# Nanobody edits against an Enterobacteriaceae acetyltransferase

Target acetyltransferase: MRHPGSHRRYYRDDVQLGPQVNIYTVSHPINPGHRSTGIEYVQPVTIGDRVWIGGKSVVLPGVKIGNDVVIAAGSVVTRDIPDRVIAGGVPARVLKHIQ

Starting nanobody, numbered sequentially: QVQLQESGGGLVQAGGSLRLSCAASGSIFNPLEMGWYRQAPGKEREFVAGIYLGVMTKYADSVKGRFTISRDNAKNTVYLQMNSLKPEDTAVYYCAVELLRVLGGTGEMIPEDDYWGQGTQVTVSS

Modelled complex:
């Protein structure tokens, strides 16, 4: 795995990642001409306070995860996750709003 | 089918403590929520505390700092330690479990049935 996003991740102190969680911050253009030039897009991932991401989950570039969130193990997070939810699946969906 | 059995309720003086237990029979695999709710006479049932996917705990504002939810990882048992009890905590306390189903082939996740216990009375005298 390339280490393309190490400088584009913004974590808070209360974030817990399970084993084998992959957070990607780099994507390639869909346009074939741009891909042939080696252009990469950096899209930071942000993760709020009190977040747990279950093992073997994948977080795609540009995703913003809110506060007080649990991501079930084995999820693929393709979109922003609002505050105070439990989310999961492939692709990840809100499963429950919490108090 | 999951069946829930609460225990540990009773009468206690204000400032006292109780520990509620909820034992689940049947298969609990991958619970979305294991938690406690309460209902005082004439009031709506309200959330007290919950454990989500086994890792995150949440509390109603009215009980933060006084109540602690926990579970026995080896058993399908969840606990509510209630300290510094107040007369306002008087209610029937219900254990609740919501399960999560993972669909084979796709990895889609679906919240599944809620299960509720019969409740245990907690009465806090002034």
């Amino acid at each position: 795995m390339r280490h393309p996003g190490s400088h584009r991740r913004y974590y808070r102190d209360d974030v817990q990642l399970g084993p084998q969680v992959n957070i990607y911050t780099v994507s390639h253009p869909i346009n074939p001409g741009h891909r042939s030039t080696g252009i990469e897009y950096v899209q930071p991932v942000t993760i709020g306070d009190r977040v747990w991401i279950g093992g073997k989950s994948v977080v795609l570039p540009g995703v913003k995860i809110g506060n007080d969130v649990v991501i079930a193990a084995g999820s693929v997070v393709t979109r922003d996750i609002p505050d105070r939810v439990i989310a999961g699946g492939v692709p990840a969906r809100v499963l429950k709003h919490i108090q | 089918q999951v069946q829930l059995q609460e225990s540990g309720g009773g009468l206690v003086q204000a400032g006292g403590s109780l520990r509620l237990s909820c034992a689940a029979s049947g298969s609990i695999f991958n619970p979305l929520e294991m938690g406690w709710y309460r209902q005082a006479p004439g009031k709506e049932r309200e959330f007290v505390a919950g454990i989500y996917l086994g890792v995150m705990t949440k509390y109603a504002d009215s009980v933060k700092g006084r109540f602690t939810i926990s579970r026995d990882n080896a058993k399908n048992t969840v606990y509510l330690q209630m300290n510094s009890l107040k007369p306002e905590d008087t209610a029937v306390y219900y254990c609740a479990v919501e399960l999560l189903r993972v669909l084979g082939g796709t990895g889609e996740m679906i919240p599944e049935d809620d299960y509720w216990g019969q409740g245990t009375q907690v009465t806090v005298s002034s």

All structures and effects on binding are computed estimates, untested by experiment.

## M109F

M109F is predicted to be damaging relative to the starting design, which serves as the reference. In CDR3, M109 lies against target A72, G88, G89 and L95, whereas the mutant has no reliable modeled placement. A rigid ring may fit this surface of mostly small residues less well than flexible methionine.

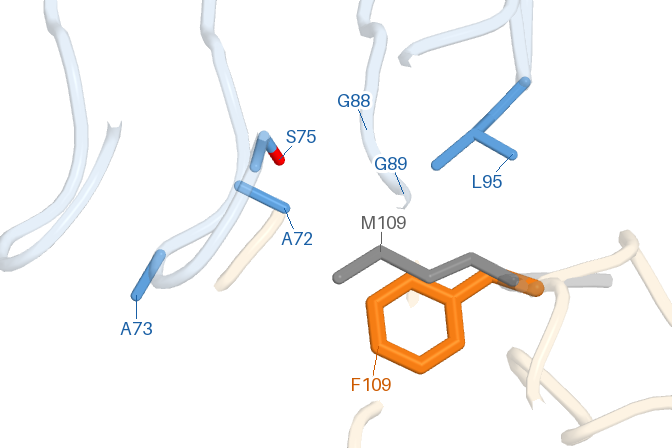
M109F near target A72, G88, G89 and L95, with the old side chain gray, the new one orange and target residues blue. Only one of the repeated predictions is pictured each time, with dashes for its possible hydrogen bonds; the description keeps to bonds found in a majority of the models.

## L32G/V55L

The prediction for L32G/V55L is damaging. L32 in CDR1 touches target I86, L95 and K96, while V55 in CDR2 meets target W52 and V70. Glycine removes a hydrophobic side chain and leucine may crowd its neighbors, but the mutant's pose is uncertain and neither edit is isolated here.

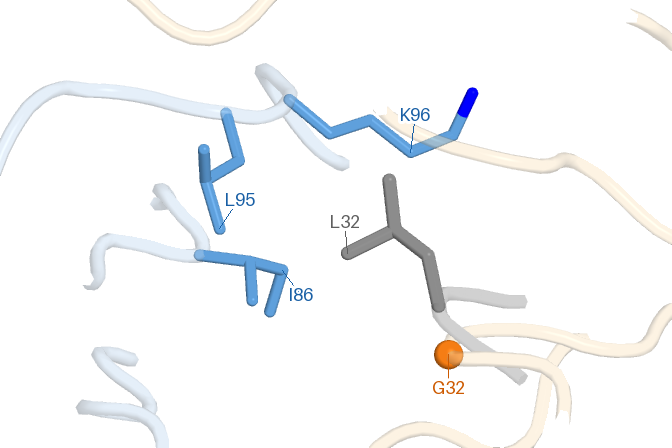
L32G overlaid on the reference pose, beside target I86, L95 and K96.

## L32F

L32F is expected to damage binding. The reference leucine rests against target I86, L95 and K96, and no dependable arrangement emerges with phenylalanine. Since both side chains are hydrophobic, size or shape probably matters here.

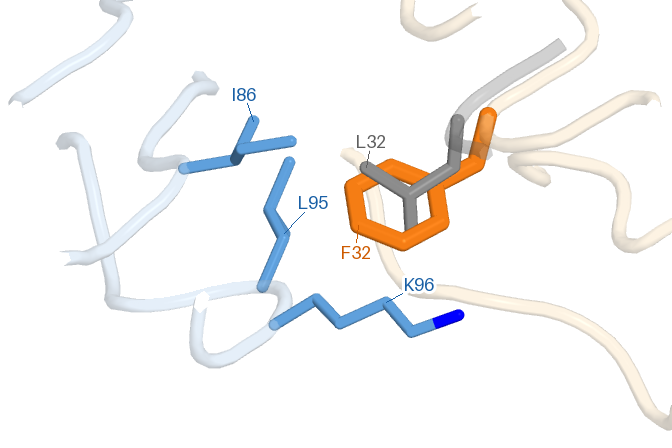
L32F with target I86, L95 and K96.

## E33W/L53W

Together, E33W/L53W are predicted to be damaging. E33 in CDR1 forms a salt bridge with target K96, and L53 in CDR2 covers target V70, A72 and I86. The mutant cannot be placed with confidence; lost charge, excess bulk or both could be responsible.

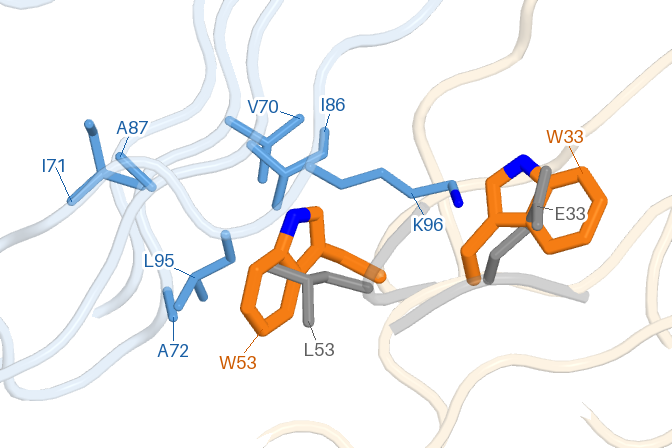
E33W/L53W superimposed on the reference pose, near target V70, A72, I86 and K96.

## Y52D/L53I/E108P

Modeling finds Y52D/L53I/E108P damaging. In the reference, CDR2 residue Y52 lies against target I86, K96 and I98, L53 meets the adjoining hydrophobic patch, and E108 in CDR3 only grazes target V90. The mutant's contacts are unresolved. Removing the ring, moving a side-chain branch or constraining the loop could each contribute.

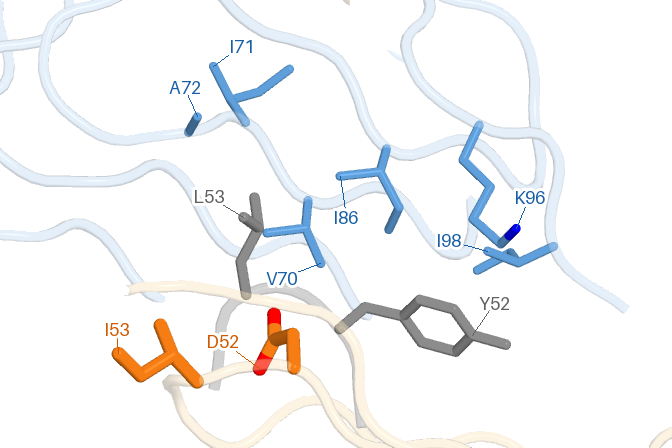
Y52D and L53I on the reference pose, with target V70, A72, I86, K96 and I98.

## P31I/K58R/D114Q

P31I/K58R/D114Q is predicted to be advantageous and becomes the reference. In CDR2, R58 preserves lysine's salt bridge to target D68 and contact with target I98. It adds packing against D68 and a hydrogen bond to the backbone of target Q99, although it approaches the positive target R84.

Arginine's broad, hydrogen-bonding tip plausibly explains the gain. Binder positions 31 and 114 make no persistent contact before or after, but their edits could still contribute.

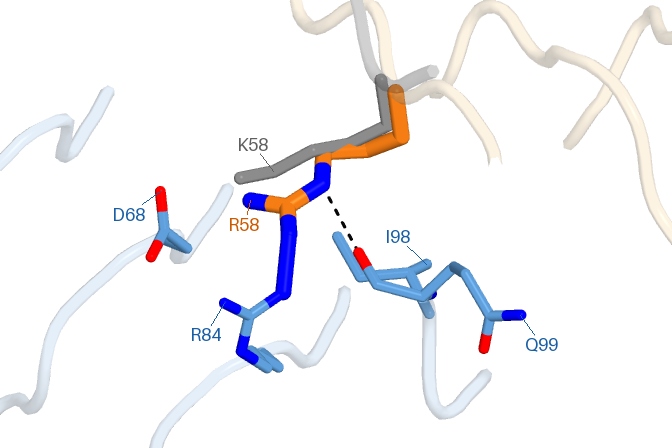
K58R among target D68, R84, I98 and Q99.

## I110T

Against the new reference, I110T is predicted to be damaging. I110 in CDR3 has no lasting target contact. Threonine brushes target R93 and L95, while binder V55 loses its contact with target V70, suggesting a shift in how the nanobody sits.

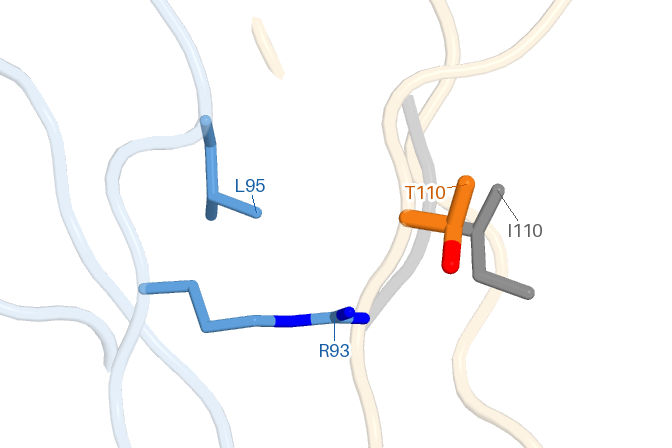
I110T beside target R93 and L95.

## G107L

G107L has a severely damaging predicted effect. G107 in CDR3 makes a backbone-to-backbone hydrogen bond with target V90, and the mutant finds no convincing pose. Glycine may allow a loop shape or close approach that leucine prevents.

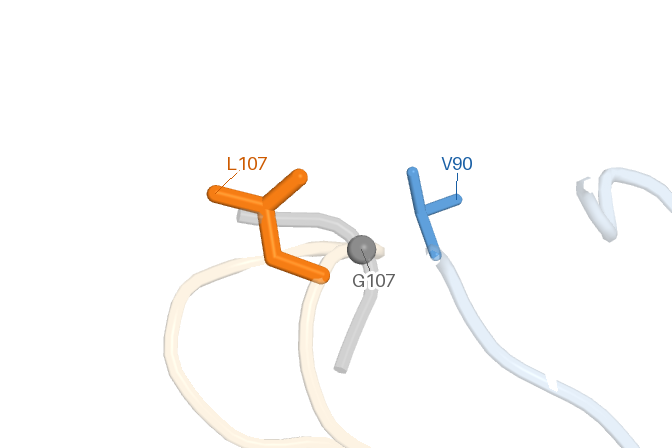
G107L next to target V90.

## P111L

P111L is also predicted to be highly damaging. P111 in CDR3 rests on target L95, while the replacement's position is uncertain. Leucine remains hydrophobic, so the loss may reflect proline's compact shape or its restraint of the loop.

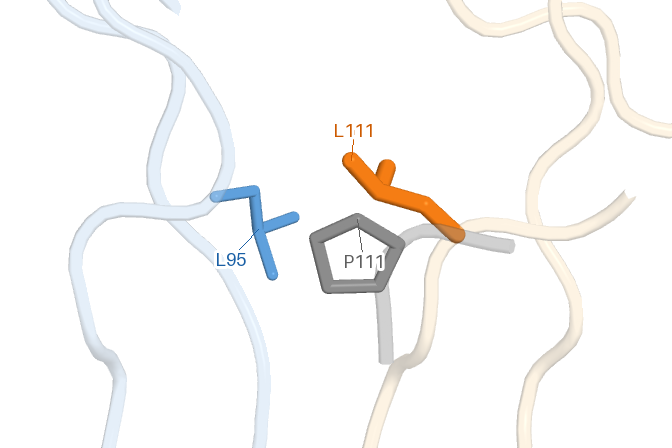
P111L next to target L95.

## M109P

The models rate M109P as severely damaging. Methionine's reach across target A72, G88, G89 and L95 gives way to an unresolved interface. Proline is shorter and restricts the backbone. Taken with M109F, this suggests a need for both length and flexibility.

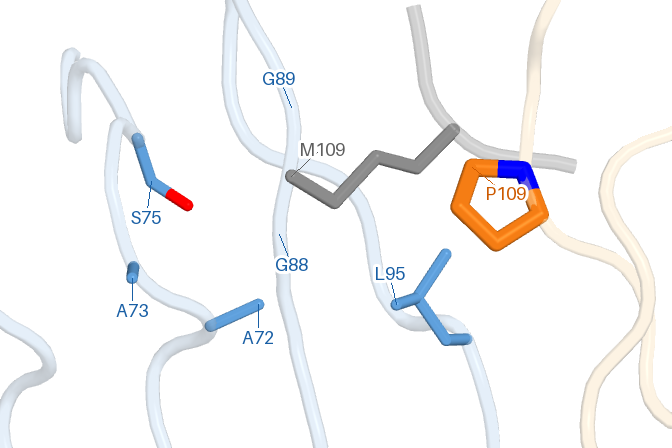
M109P facing target A72, G88, G89 and L95.

## M56L

M56L is expected to be strongly damaging. In the current reference, M56 in CDR2 spans target W52, D68, V69 and V70. The mutant has no trustworthy placement, perhaps because branched leucine cannot follow the surface as the longer methionine does.

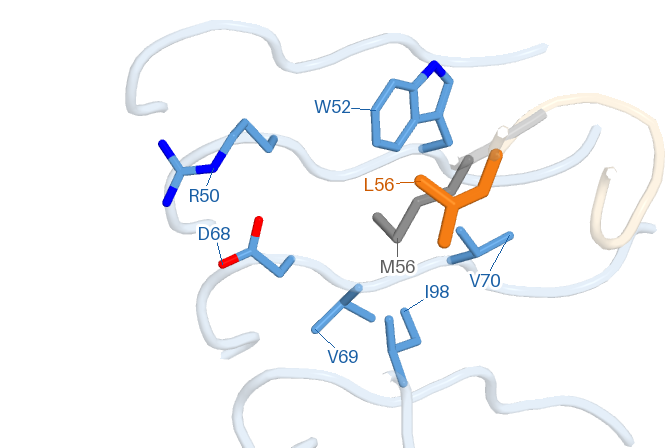
M56L with target W52, D68, V69 and V70.

## E33D/Y52H/E98N

For E33D/Y52H/E98N, the predicted effect is severely damaging. Binder E33 and CDR3 residue E98 form salt bridges with target K96, while binder Y52 contacts target I86, K96 and I98. The new contacts cannot be assigned. Each edit shortens a side chain around that lysine and E98N removes a charge, but their individual effects are unknown.

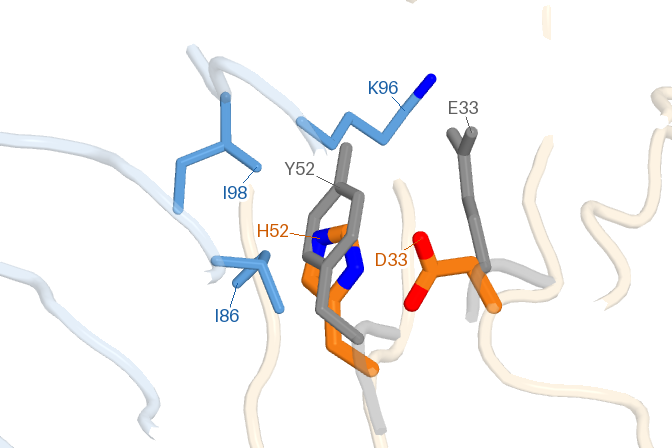
E33D and Y52H overlaid on the reference pose, near target I86, K96 and I98.

## E98Q/L103P

For E98Q/L103P, the predicted effect is advantageous, and both edits join the reference. Binder Q98 replaces the salt bridge to target K96 with a hydrogen bond, so a polar group of similar reach appears sufficient. Position 103 in CDR3 has no steady contact as either residue. Proline might help shape the loop, and neither edit can take sole credit.

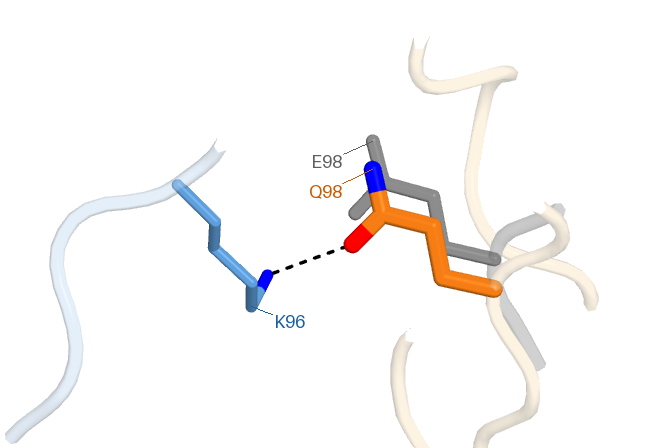
E98Q beside target K96.

## L32G

On its own, L32G is predicted to be severely damaging. L32 now contacts target I86 and K96, and removing its side chain leaves the pose uncertain. Alongside L32F, this points to a preference for a medium-sized aliphatic residue.

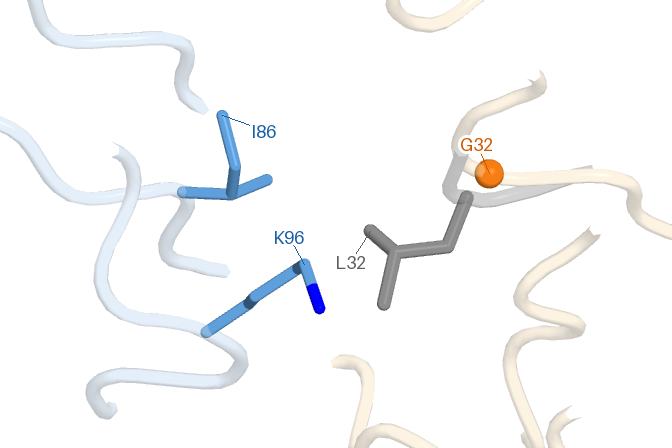
L32G superimposed on the reference pose, with target I86 and K96.

## F29S

F29S is predicted to be advantageous and is carried into the reference. Neither phenylalanine nor serine at this CDR1 position touches the target consistently, so the contacts do not explain the gain.

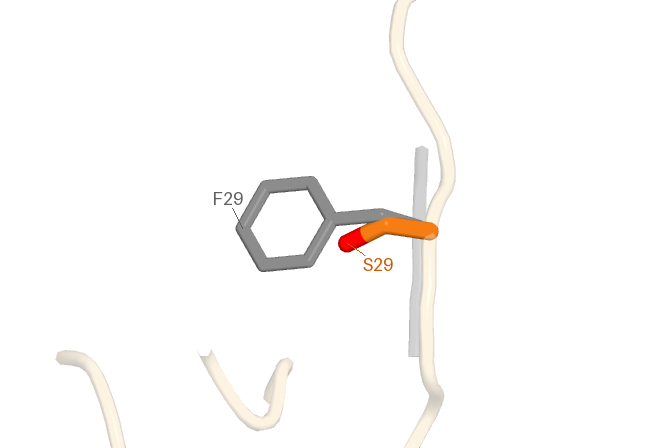
F29S, with no target residue near enough to show.

## R58D

Modeling finds R58D damaging, and the reference keeps arginine. R58 pairs with target D68 and hydrogen-bonds to the target Q99 backbone, despite lying near target R50 and R84. Aspartate gives up these bonds, forms a salt bridge with R84 and still touches target I98. Binder M56 also trades contact with target V69 for I98. Engaging D68 and Q99 seems more valuable than matching the charge of R84.

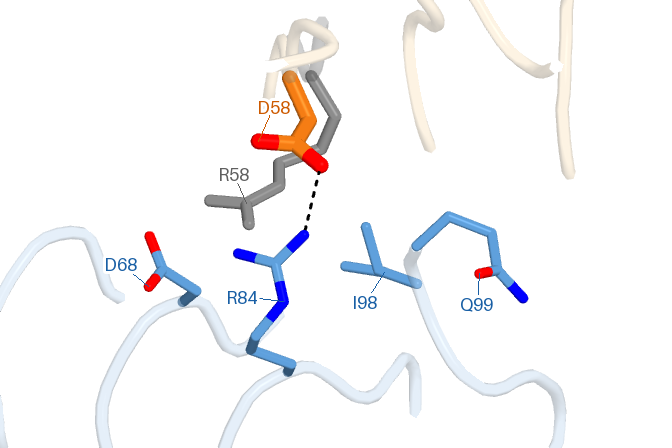
R58D among target D68, R84, I98 and Q99.

## F29S/P31I/K58R/E98Q/L103P/D114Q

The best design combines these edits and is predicted to have a large advantage over the start, with moderate confidence in its modeled interface.

Final nanobody: QVQLQESGGGLVQAGGSLRLSCAASGSISNILEMGWYRQAPGKEREFVAGIYLGVMTRYADSVKGRFTISRDNAKNTVYLQMNSLKPEDTAVYYCAVQLLRVPGGTGEMIPEDQYWGQGTQVTVSS

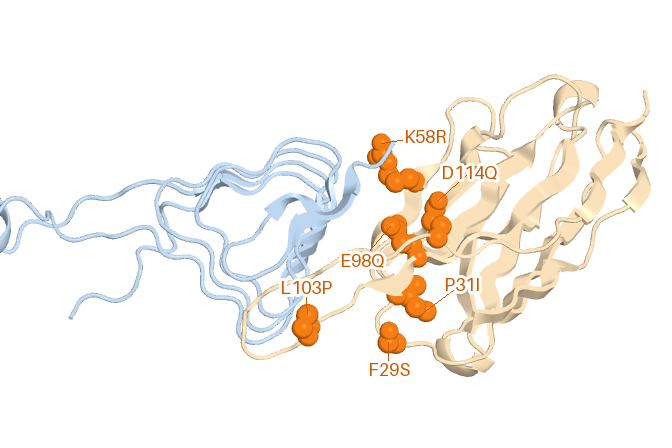
The whole final complex, with the target pale blue, the binder pale orange and side chains that differ from the start as orange spheres.

## What this target wants from a binder

The predictions favor closely fitted hydrophobic side chains over the target's strands. Binder L32, Y52 and L53 surround target I86, binder V55 and M56 cover target W52 and V70, and binder L100, M109 and P111 meet target L95. Single edits support leucine at 32, flexible methionines at 56 and 109, glycine at 107 and proline at 111. Evidence for positions 33, 52, 53 and 55 comes only from combined edits.

The favored polar arrangement puts binder E33 and Q98 against target K96, and binder R58 against target D68 and the Q99 backbone, although Q98 and R58 each arrive with other edits. Serine at binder position 29 and isoleucine at 110 are preferred without steady contacts.

The models argue against putting aromatic rings at binder positions 32 or 109, stripping the side chain from 32, adding a bulky one at 107 or reversing the charge at 58. Even a conservative hydrophobic swap such as M56L can carry a large predicted cost.